# A nanobody on the sheet face of ribosomal protein bS6

The open face of a β-sheet poses an awkward chemical problem. A binder has to cover hydrophobic side chains on a shallow surface without stripping water from the charged groups among them, unless it can offer those groups something in return. Here the surface consisted of several strands and adjoining loops of small ribosomal subunit protein bS6, from the Terrabacteria group, and the binder was a nanobody.

Target sequence: MRHYEAMILLTPELNDEQVEATLSRYQKVIQDQGGTVHEAGLWEKGRRPLAYPIRKKTEGIYLLMQFEAEAETPKELDRLLRIDDVVLRHIVLRQDPHEE

Starting nanobody: EVQLVESGGGLVKPGGSLRLSCAASGFTLSRYFMAWFRQAPGKEREFVSAILGDDLELYARSVKGRFTISRDNAKNSLYLQMNSLRAEDTAVYYCAAVEQGIWALLRQEGLYWGQGTLVTVSS

Here is the predicted structure of the unmutated complex.
């Protein structure tokens, strides 16, 4: 199992229920493949200005997840995020412990 | 050894601009998540801006498109362009780095810090 973090930028047009449903859906993707979600939530409870417009949006909702999974899970997560119409941008990062 | 050295602070009038620089040594900038934080007198240190992974830029609500973060991997340097400065932007600005941790960066846990550079916005 390896450690990952994901940041997902959602369209500002989603209401709170839709945001929570989206976060729950992606947590389930990780869990269904045997992963463990350690933390998941919104980065501060509000819409954030974007540095530049994305798909004509000037705001977005940032979701963060920290999880452990096998290497195939972040690949599947990336695939699903790319095709999700409510996702404006995403990043999925592998965390490596600092080695001494 | 990881070291971060900020520069470019100074006194500026409201509405003015400054460009902060952060020179990094002891590591390759592209392997780290880099950020700017600031601390006004008597206040807690607060997040300003960050650059993550594939050059994803994050900004605090308070700097609403007035500040622009950038980096130059060839010069191993991080920058903060600050425009339309206000009195409430007066603070010591710190460059920070963390190895592979979005949550750690945003929660200020386990970061490497520079010494800070003072920005004073005064009428």
């Amino acid at each position: 199992m390896r450690h990952y973090e994901a940041m997902i930028l959602l369209t500002p047009e989603l209401n709170d229920e839709q945001v929570e449903a989206t976060l729950s859906r992606y947590q389930k993707v990780i869990q269904d493949q045997g992963g463990t979600v350690h933390e998941a939530g919104l980065w501060e409870k509000g819409r954030r200005p974007l540095a530049y417009p994305i798909r004509k949006k000037t705001e977005g909702i940032y979701l963060l997840m920290q999880f452990e999974a096998e290497a195939e899970t972040p690949k599947e997560l990336d695939r699903l995020l790319r095709i999700d119409d409510v996702v404006l941008r995403h990043i999925v990062l592998r965390q490596d412990p600092h080695e001494e | 050894e990881v070291q971060l050295v900020e520069s470019g602070g100074g006194l500026v009038k409201p509405g003015g601009s400054l460009r902060l620089s952060c020179a990094a040594s002891g590591f390759t900038l592209s392997r780290y998540f880099m950020a700017w934080f600031r601390q006004a007198p008597g206040k807690e240190r607060e997040f300003v801006s960050a650059i993550l992974g594939d050059d994803l830029e994050l900004y605090a609500r308070s700097v609403k498109g007035r500040f622009t973060i950038s980096r130059d991997n060839a010069k191993n340097s991080l920058y903060l362009q600050m425009n339309s400065l206000r009195a409430e932007d007066t603070a010591v600005y710190y460059c920070a780095a963390v190895e592979q941790g979005i949550w750690a960066l945003l929660r200020q846990e386990g970061l490497y810090w520079g010494q800070g550079t003072l920005v004073t916005v005064s009428s």

All structures and binding outcomes described here were computed, and none was measured. Residues are numbered sequentially along each chain, so the nanobody's numbers follow no antibody scheme.

In the starting model, the nanobody's CDR3 lay across target residues E5, M7, E39, W43 and L64, while CDR2 covered the target's M7, Y62, I91 and their neighbours. A script chose the replacements, making each candidate from the best design so far, the incumbent.

## The CDR3 approach to target E5

The first candidate carried G to S at position 101, in CDR3, where the glycine only grazed target E5 and Q95. Taken on its own, the replacement appeared to favor binding in the prediction, and this candidate became the incumbent. S101 made a hydrogen bond to target E5. A hydroxyl is a good partner for a carboxylate, and serine probably helped by supplying one with very little added bulk.

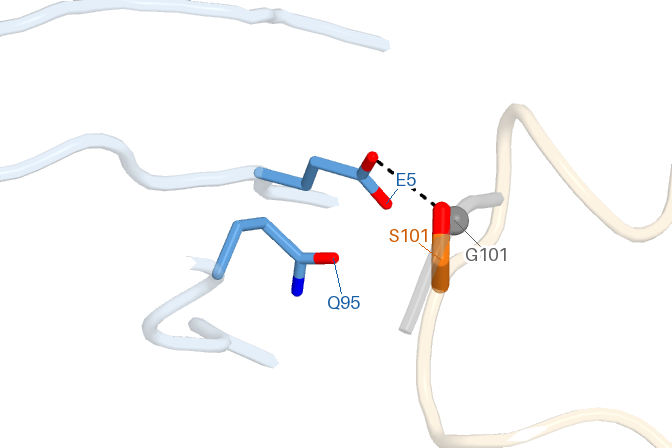
G to S at position 101, with the old residue in gray, the new side chain in orange and target E5 and Q95 in blue. Here and below, any dashes link polar atoms that lie close in one sampled model; a bond that most other predictions lack is treated as absent in the text.

Next came S to D at position 101, exchanging the serine that had just bonded to target E5. Had this gone ahead, the incumbent would have been by far the better predicted binder, so serine stayed. The variant could not be placed reliably on the target. The likely trouble was charge, since aspartate would bring one carboxylate up against another.

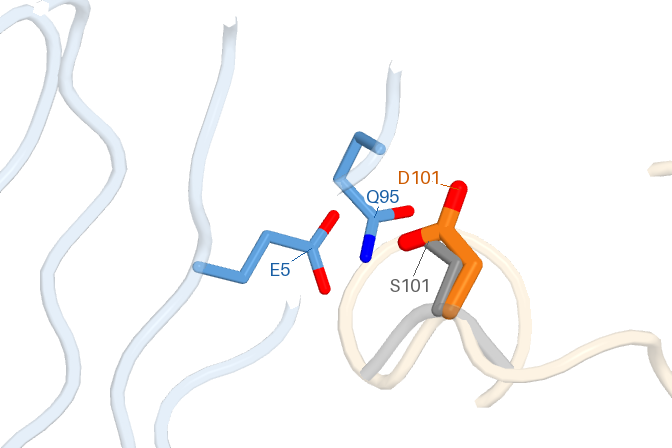
S to D at position 101, with the variant laid onto the earlier design's pose beside target E5 and Q95.

## CDR1 over target L93

In CDR1, F to M at position 33 replaced a ring that rested on target L93. The prediction was that this hurt binding, and it was not kept. M33 still lay against the same leucine, so the contacts did not explain the loss. One possibility is that a flexible methionine cost more to hold in place.

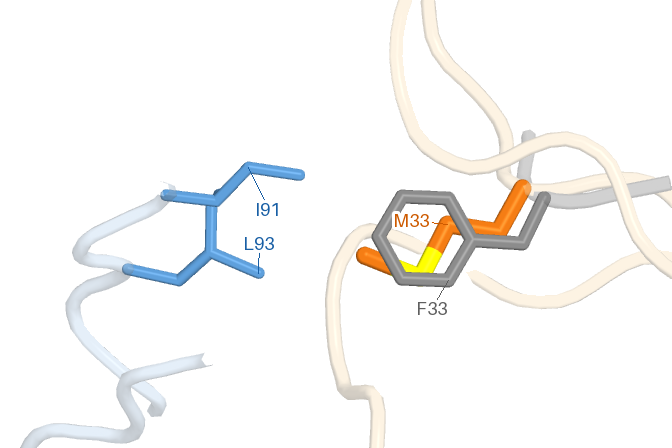
F to M at position 33, with target I91 and L93.

## CDR3 and CDR2 across the acidic and hydrophobic patches

W to R at position 103 altered a broadly engaged CDR3 residue. The tryptophan lay against target E5, E39, L64 and Q66, and its backbone was hydrogen-bonded to E5. By itself, the replacement appeared to disfavor predicted binding strongly, and the incumbent stood. No dependable pose emerged. Although the nearby glutamates might seem to invite a cation, arginine was presumably a poor substitute for a broad, largely nonpolar ring.

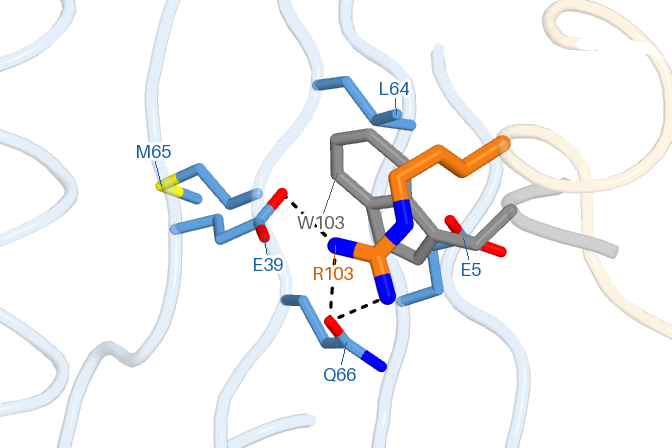
W to R at position 103, with target E5, E39, L64, M65 and Q66.

Further along CDR3, R to H at position 107 changed the residue that formed a salt bridge with target E39. Set against this candidate, the incumbent remained the better predicted binder. The modelling did not settle on an arrangement for the variant. Histidine is shorter than arginine and mostly uncharged at neutral pH, so it probably could not sustain the ion pair.

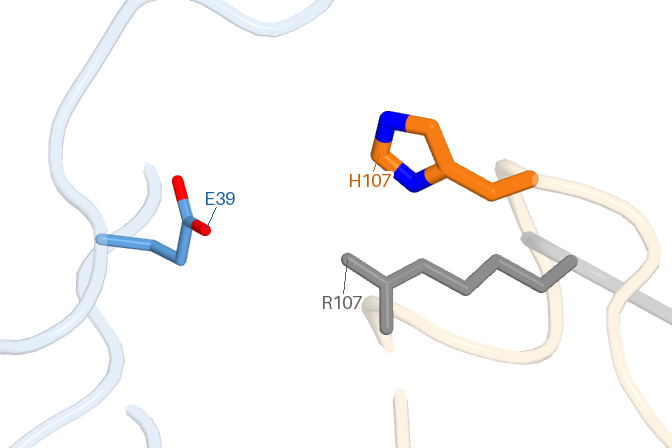
R to H at position 107, with target E39.

In CDR2, L to G at position 58 replaced a leucine nestled among target M7, W43 and Y62. In the calculation this seemed to hurt binding badly, and leucine was retained. There was no trustworthy complex to inspect. Glycine would leave that hydrophobic cluster uncovered and loosen the backbone, and either effect could have contributed.

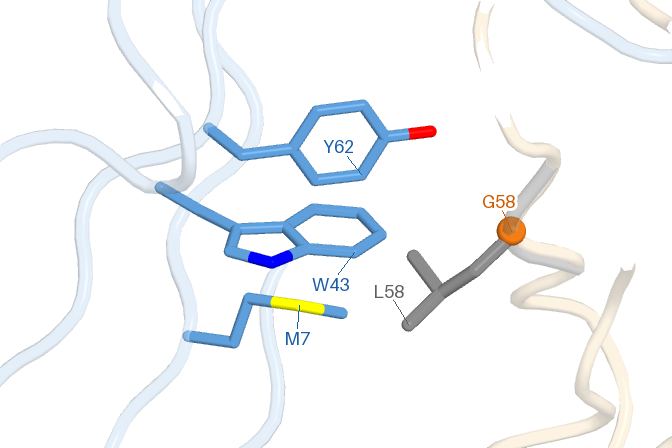
L to G at position 58, with the variant superposed on the earlier design's pose near target M7, W43 and Y62.

Back in CDR3, S to K at position 101 put an amine in place of the hydroxyl bonded to target E5. Considered alone, it appeared to disfavor binding in the model and was dropped. The pose was too uncertain to assign contacts. A complementary charge was apparently not enough, perhaps because lysine was too long for a partner within a serine's reach.

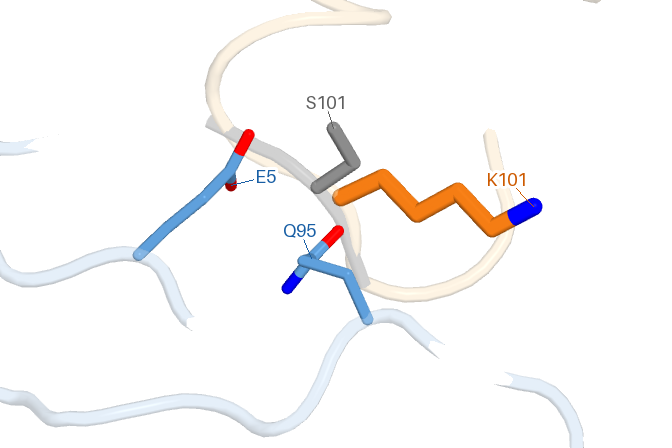
S to K at position 101, with target E5 and Q95.

S to H at position 101 offered target E5 an imidazole instead of the serine's hydrogen-bonding hydroxyl. Adopting it would have given a weaker predicted binder than the incumbent, which therefore stayed. Again the binding geometry was unresolved. Histidine can donate a hydrogen bond, so the result suggested that size and geometry mattered here as well as polarity.

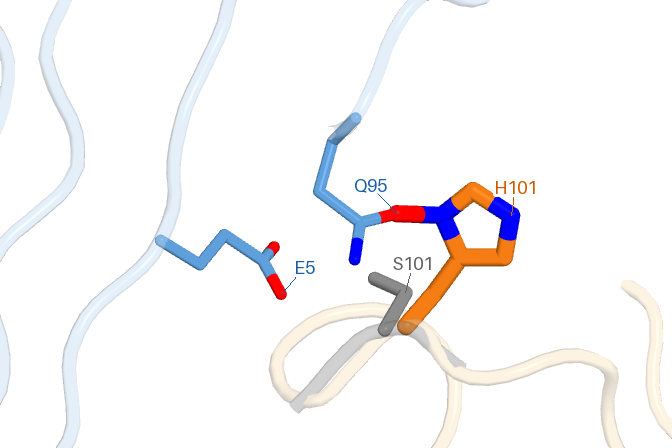
S to H at position 101, with target E5 and Q95.

W to N at position 103 put a small amide where the indole had met target E5, E39, L64 and Q66. The computed verdict was a large loss of binding, and the candidate was set aside. It yielded no credible docked structure. Together with the arginine result, this suggested that polar groups could not make up for the ring's packing.

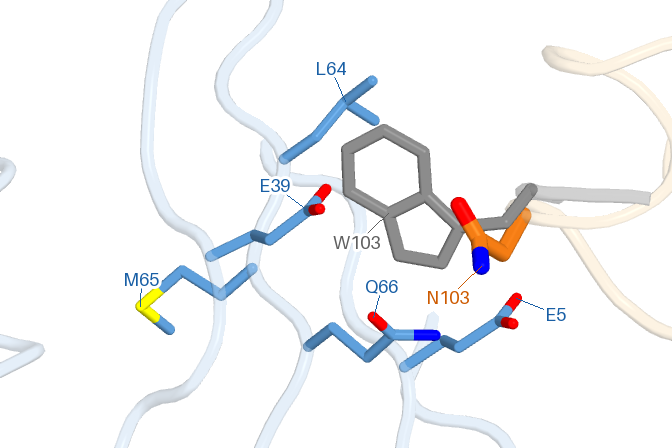
W to N at position 103, overlaid on the earlier design's pose with target E5, E39, L64, M65 and Q66.

The next candidate combined L to M at position 58, S to K at position 101 and W to S at position 103. The leucine had touched target M7, W43 and Y62, the serine had bonded to target E5, and the tryptophan had covered the patch around target L64. Taken together, the replacements appeared strongly unfavorable to predicted binding, and none was kept. The complex could not be modelled with confidence. Lysine had already fared poorly alone, and losing the ring was another plausible cause, but the methionine's part could not be separated out.

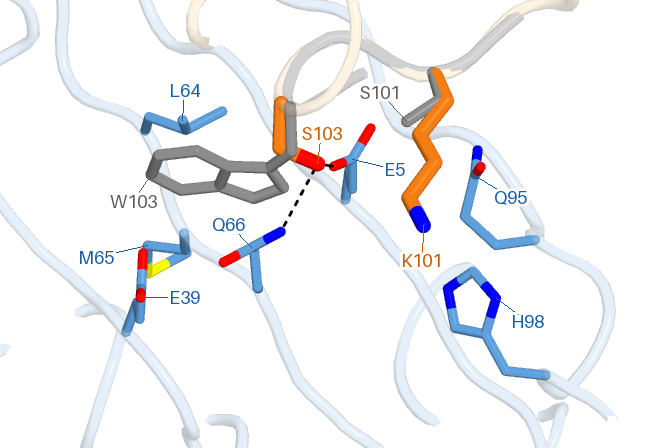
W to S at position 103 and S to K at position 101, with target residues including E5, E39, L64, Q66 and Q95.

W to F at position 103 exchanged the indole, still lying on target E5, E39, L64 and Q66, for a phenyl ring. With this replacement the incumbent was predicted to be outperformed, and the candidate took its place. F103 preserved those contacts and the backbone hydrogen bond to target E5, and it also reached target M65. The smaller ring may have settled more closely against the strand while keeping the flat nonpolar face that the polar replacements lacked.

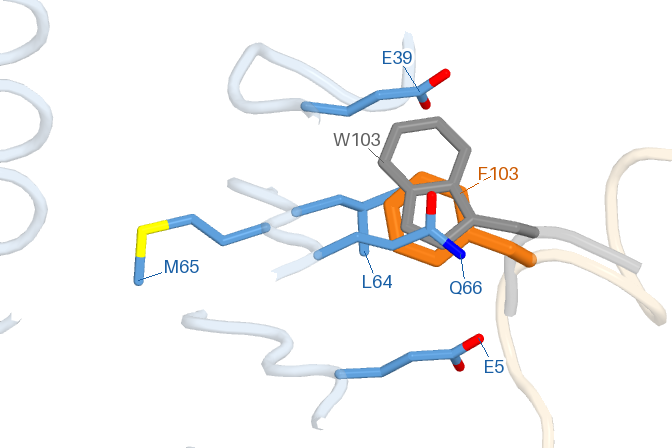
W to F at position 103, with target E5, E39, L64, M65 and Q66.

## CDR3 beside target R94 and Q95

Q to Y at position 100 changed a CDR3 residue that made a backbone hydrogen bond to target Q95. It seemed not to matter for predicted binding, so the incumbent was unchanged. Y100 merely brushed target Q95, and the hydrogen bond was gone. That bond may have contributed little.

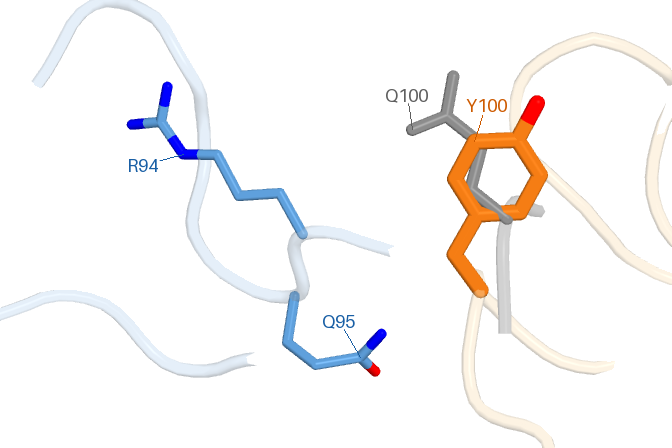
Q to Y at position 100, with target R94 and Q95.

Q to N at position 100 shortened the same glutamine, with its backbone bond to target Q95, by a methylene. On its own, this appeared to favor binding in the model, and it was carried forward. N100 kept that bond and added one to the backbone of target R94. The shorter arm probably placed its amide at a better distance from the target's main chain.

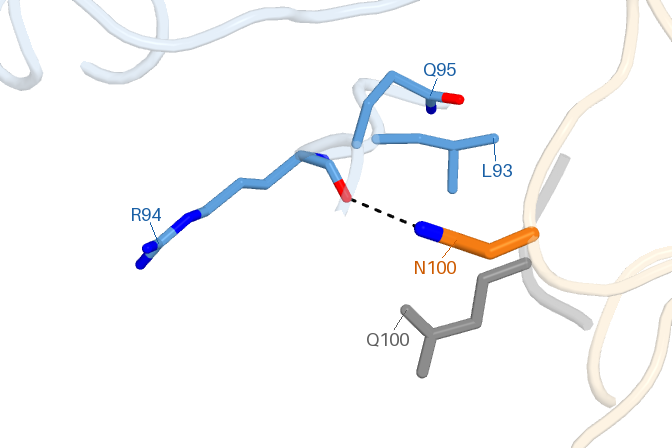
Q to N at position 100, with target L93, R94 and Q95.

## Around target Y62 and L64

L to Y at position 58 introduced a phenol where the CDR2 leucine sat against target M7, W43 and Y62. Had it been accepted, the result would have been a far poorer predicted binder than the incumbent, so it was discarded. The nanobody shifted on the target, and Y58 made only glancing contact with target M7, L50, A51, Y62 and I91. The ring was probably too large for the space.

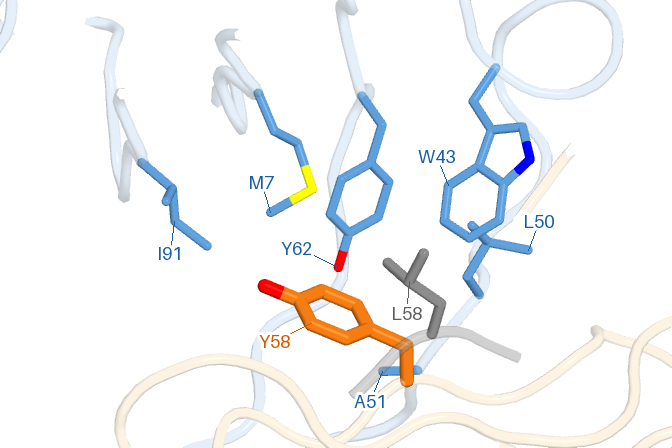
L to Y at position 58, with target M7, W43, L50, A51, Y62 and I91.

Next door, E to T at position 57 replaced a glutamate that lightly touched target A51, Y52 and Y62. The change seemed to make no real difference to computed binding and was not retained. T57 made a backbone hydrogen bond to target Y62, and a close approach of like charges between nanobody R61 and target R48 disappeared. Both looked helpful, so the contacts did not account for the tie.

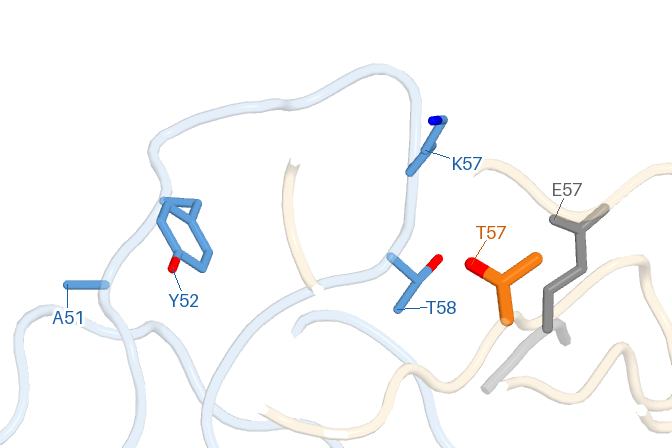
E to T at position 57 of the nanobody, with target A51, Y52, K57 and T58.

F to Y at position 103 added a hydroxyl to the CDR3 ring that covered target E5, E39, L64, M65 and Q66. In isolation it appeared neutral for predicted binding, and phenylalanine stayed. Y103 kept the existing contacts and formed hydrogen bonds to the backbone of target L64 and M65. Those bonds may only have repaid the cost of taking the hydroxyl out of water.

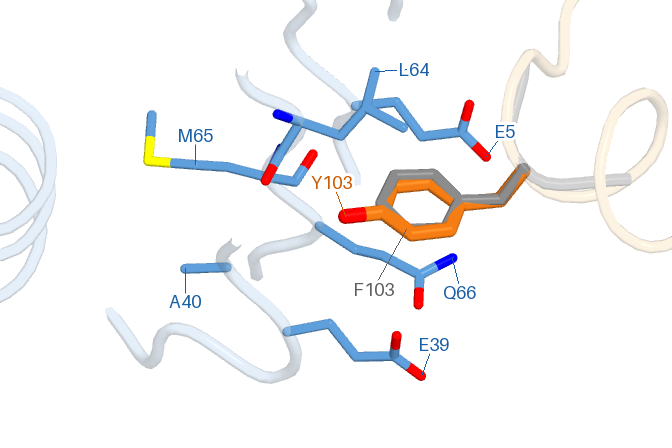
F to Y at position 103, with target E5, E39, A40, L64, M65 and Q66.

## CDR1 and CDR2 around target M7 and A51

Another candidate brought together F to L at position 33, L to I at position 52 and L to P at position 58. In the incumbent, F33 rested on target L93, L52 only skimmed target M7, and L58 met target M7, W43 and Y62. With all three in place, the incumbent was predicted to be outperformed, and the set was adopted.

L33 still lay on target L93, I52 packed against target M7, and P58 kept target W43 and Y62 while giving up M7. Elsewhere, nanobody L56 gained packing on target L9, H90 and I91, and nanobody N100 lost its backbone bond to target Q95. Proline is compact, nonpolar and rigid, and together with the branched isoleucine it may have seated CDR2 more snugly. No replacement was tried alone, however, so none could be given the credit.

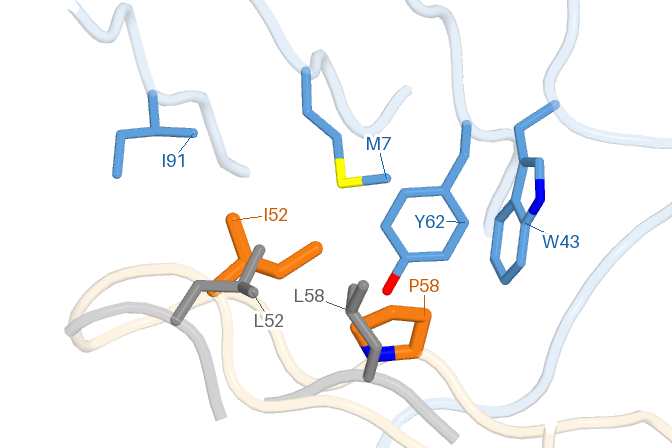
L to P at position 58 and L to I at position 52, with target M7, W43, Y62 and I91.

E to T at position 57 then came up in this altered loop, where the glutamate now leaned on target A51. It seemed not to matter for modelled binding, and the incumbent stood. T57 had only marginal contact with target A51 and Y62, while nanobody D55 gained a salt bridge to target R89. The new ion pair may have offset the lost packing, or both may have been minor.

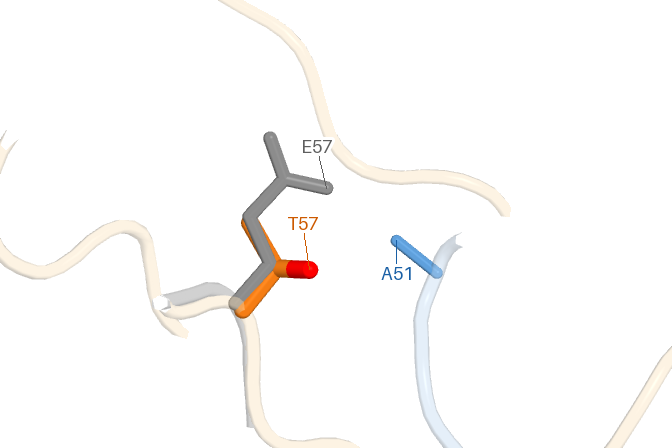
E to T at position 57, with target A51.

## The interface as a whole

The best design overall was the candidate that introduced L33, I52 and P58, having inherited N100, S101 and F103. It was predicted to bind far better than the starting nanobody, and its interface was modelled with confidence.

Final nanobody: EVQLVESGGGLVKPGGSLRLSCAASGFTLSRYLMAWFRQAPGKEREFVSAIIGDDLEPYARSVKGRFTISRDNAKNSLYLQMNSLRAEDTAVYYCAAVENSIFALLRQEGLYWGQGTLVTVSS

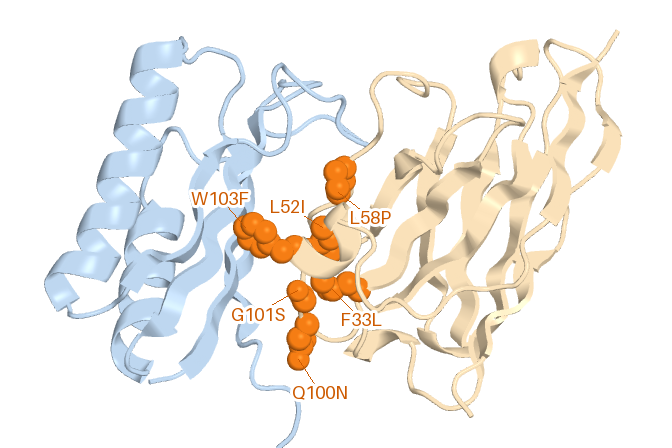
The whole final complex, with the target in pale blue, the nanobody in pale orange and the side chains that differ from the start as orange spheres.

On the acidic side of the site, the predictions favored a small hydrogen-bond donor at nanobody position 101, facing target E5, and a long cation at 107, facing target E39. Position 103 called for an aromatic ring over target L64 and its neighbours, with phenylalanine and tyrosine about equal and phenylalanine ahead of tryptophan. Backbone hydrogen bonds from nanobody I102 and F103 also held target E5. Asparagine was preferred at position 100, although its bond to target Q95 did not persist.

Over the target's hydrophobic M7, W43, Y62 and L93, the predictions favored nonpolar side chains of modest size, with nanobody L33, I52 and P58 supported only as a set. Nanobody F47, L56, I102 and L106 added to that cover but were never varied, and position 57 accepted glutamate or threonine equally.

The choices to avoid, by these predictions, were an acid or a bulky side chain at 101, a polar nonaromatic residue at 103, histidine at 107, methionine at 33, and either glycine or tyrosine at 58. An extra hydrogen bond or a complementary charge did not reliably improve predicted binding, which seemed to depend at least as much on how well each side chain fitted its space.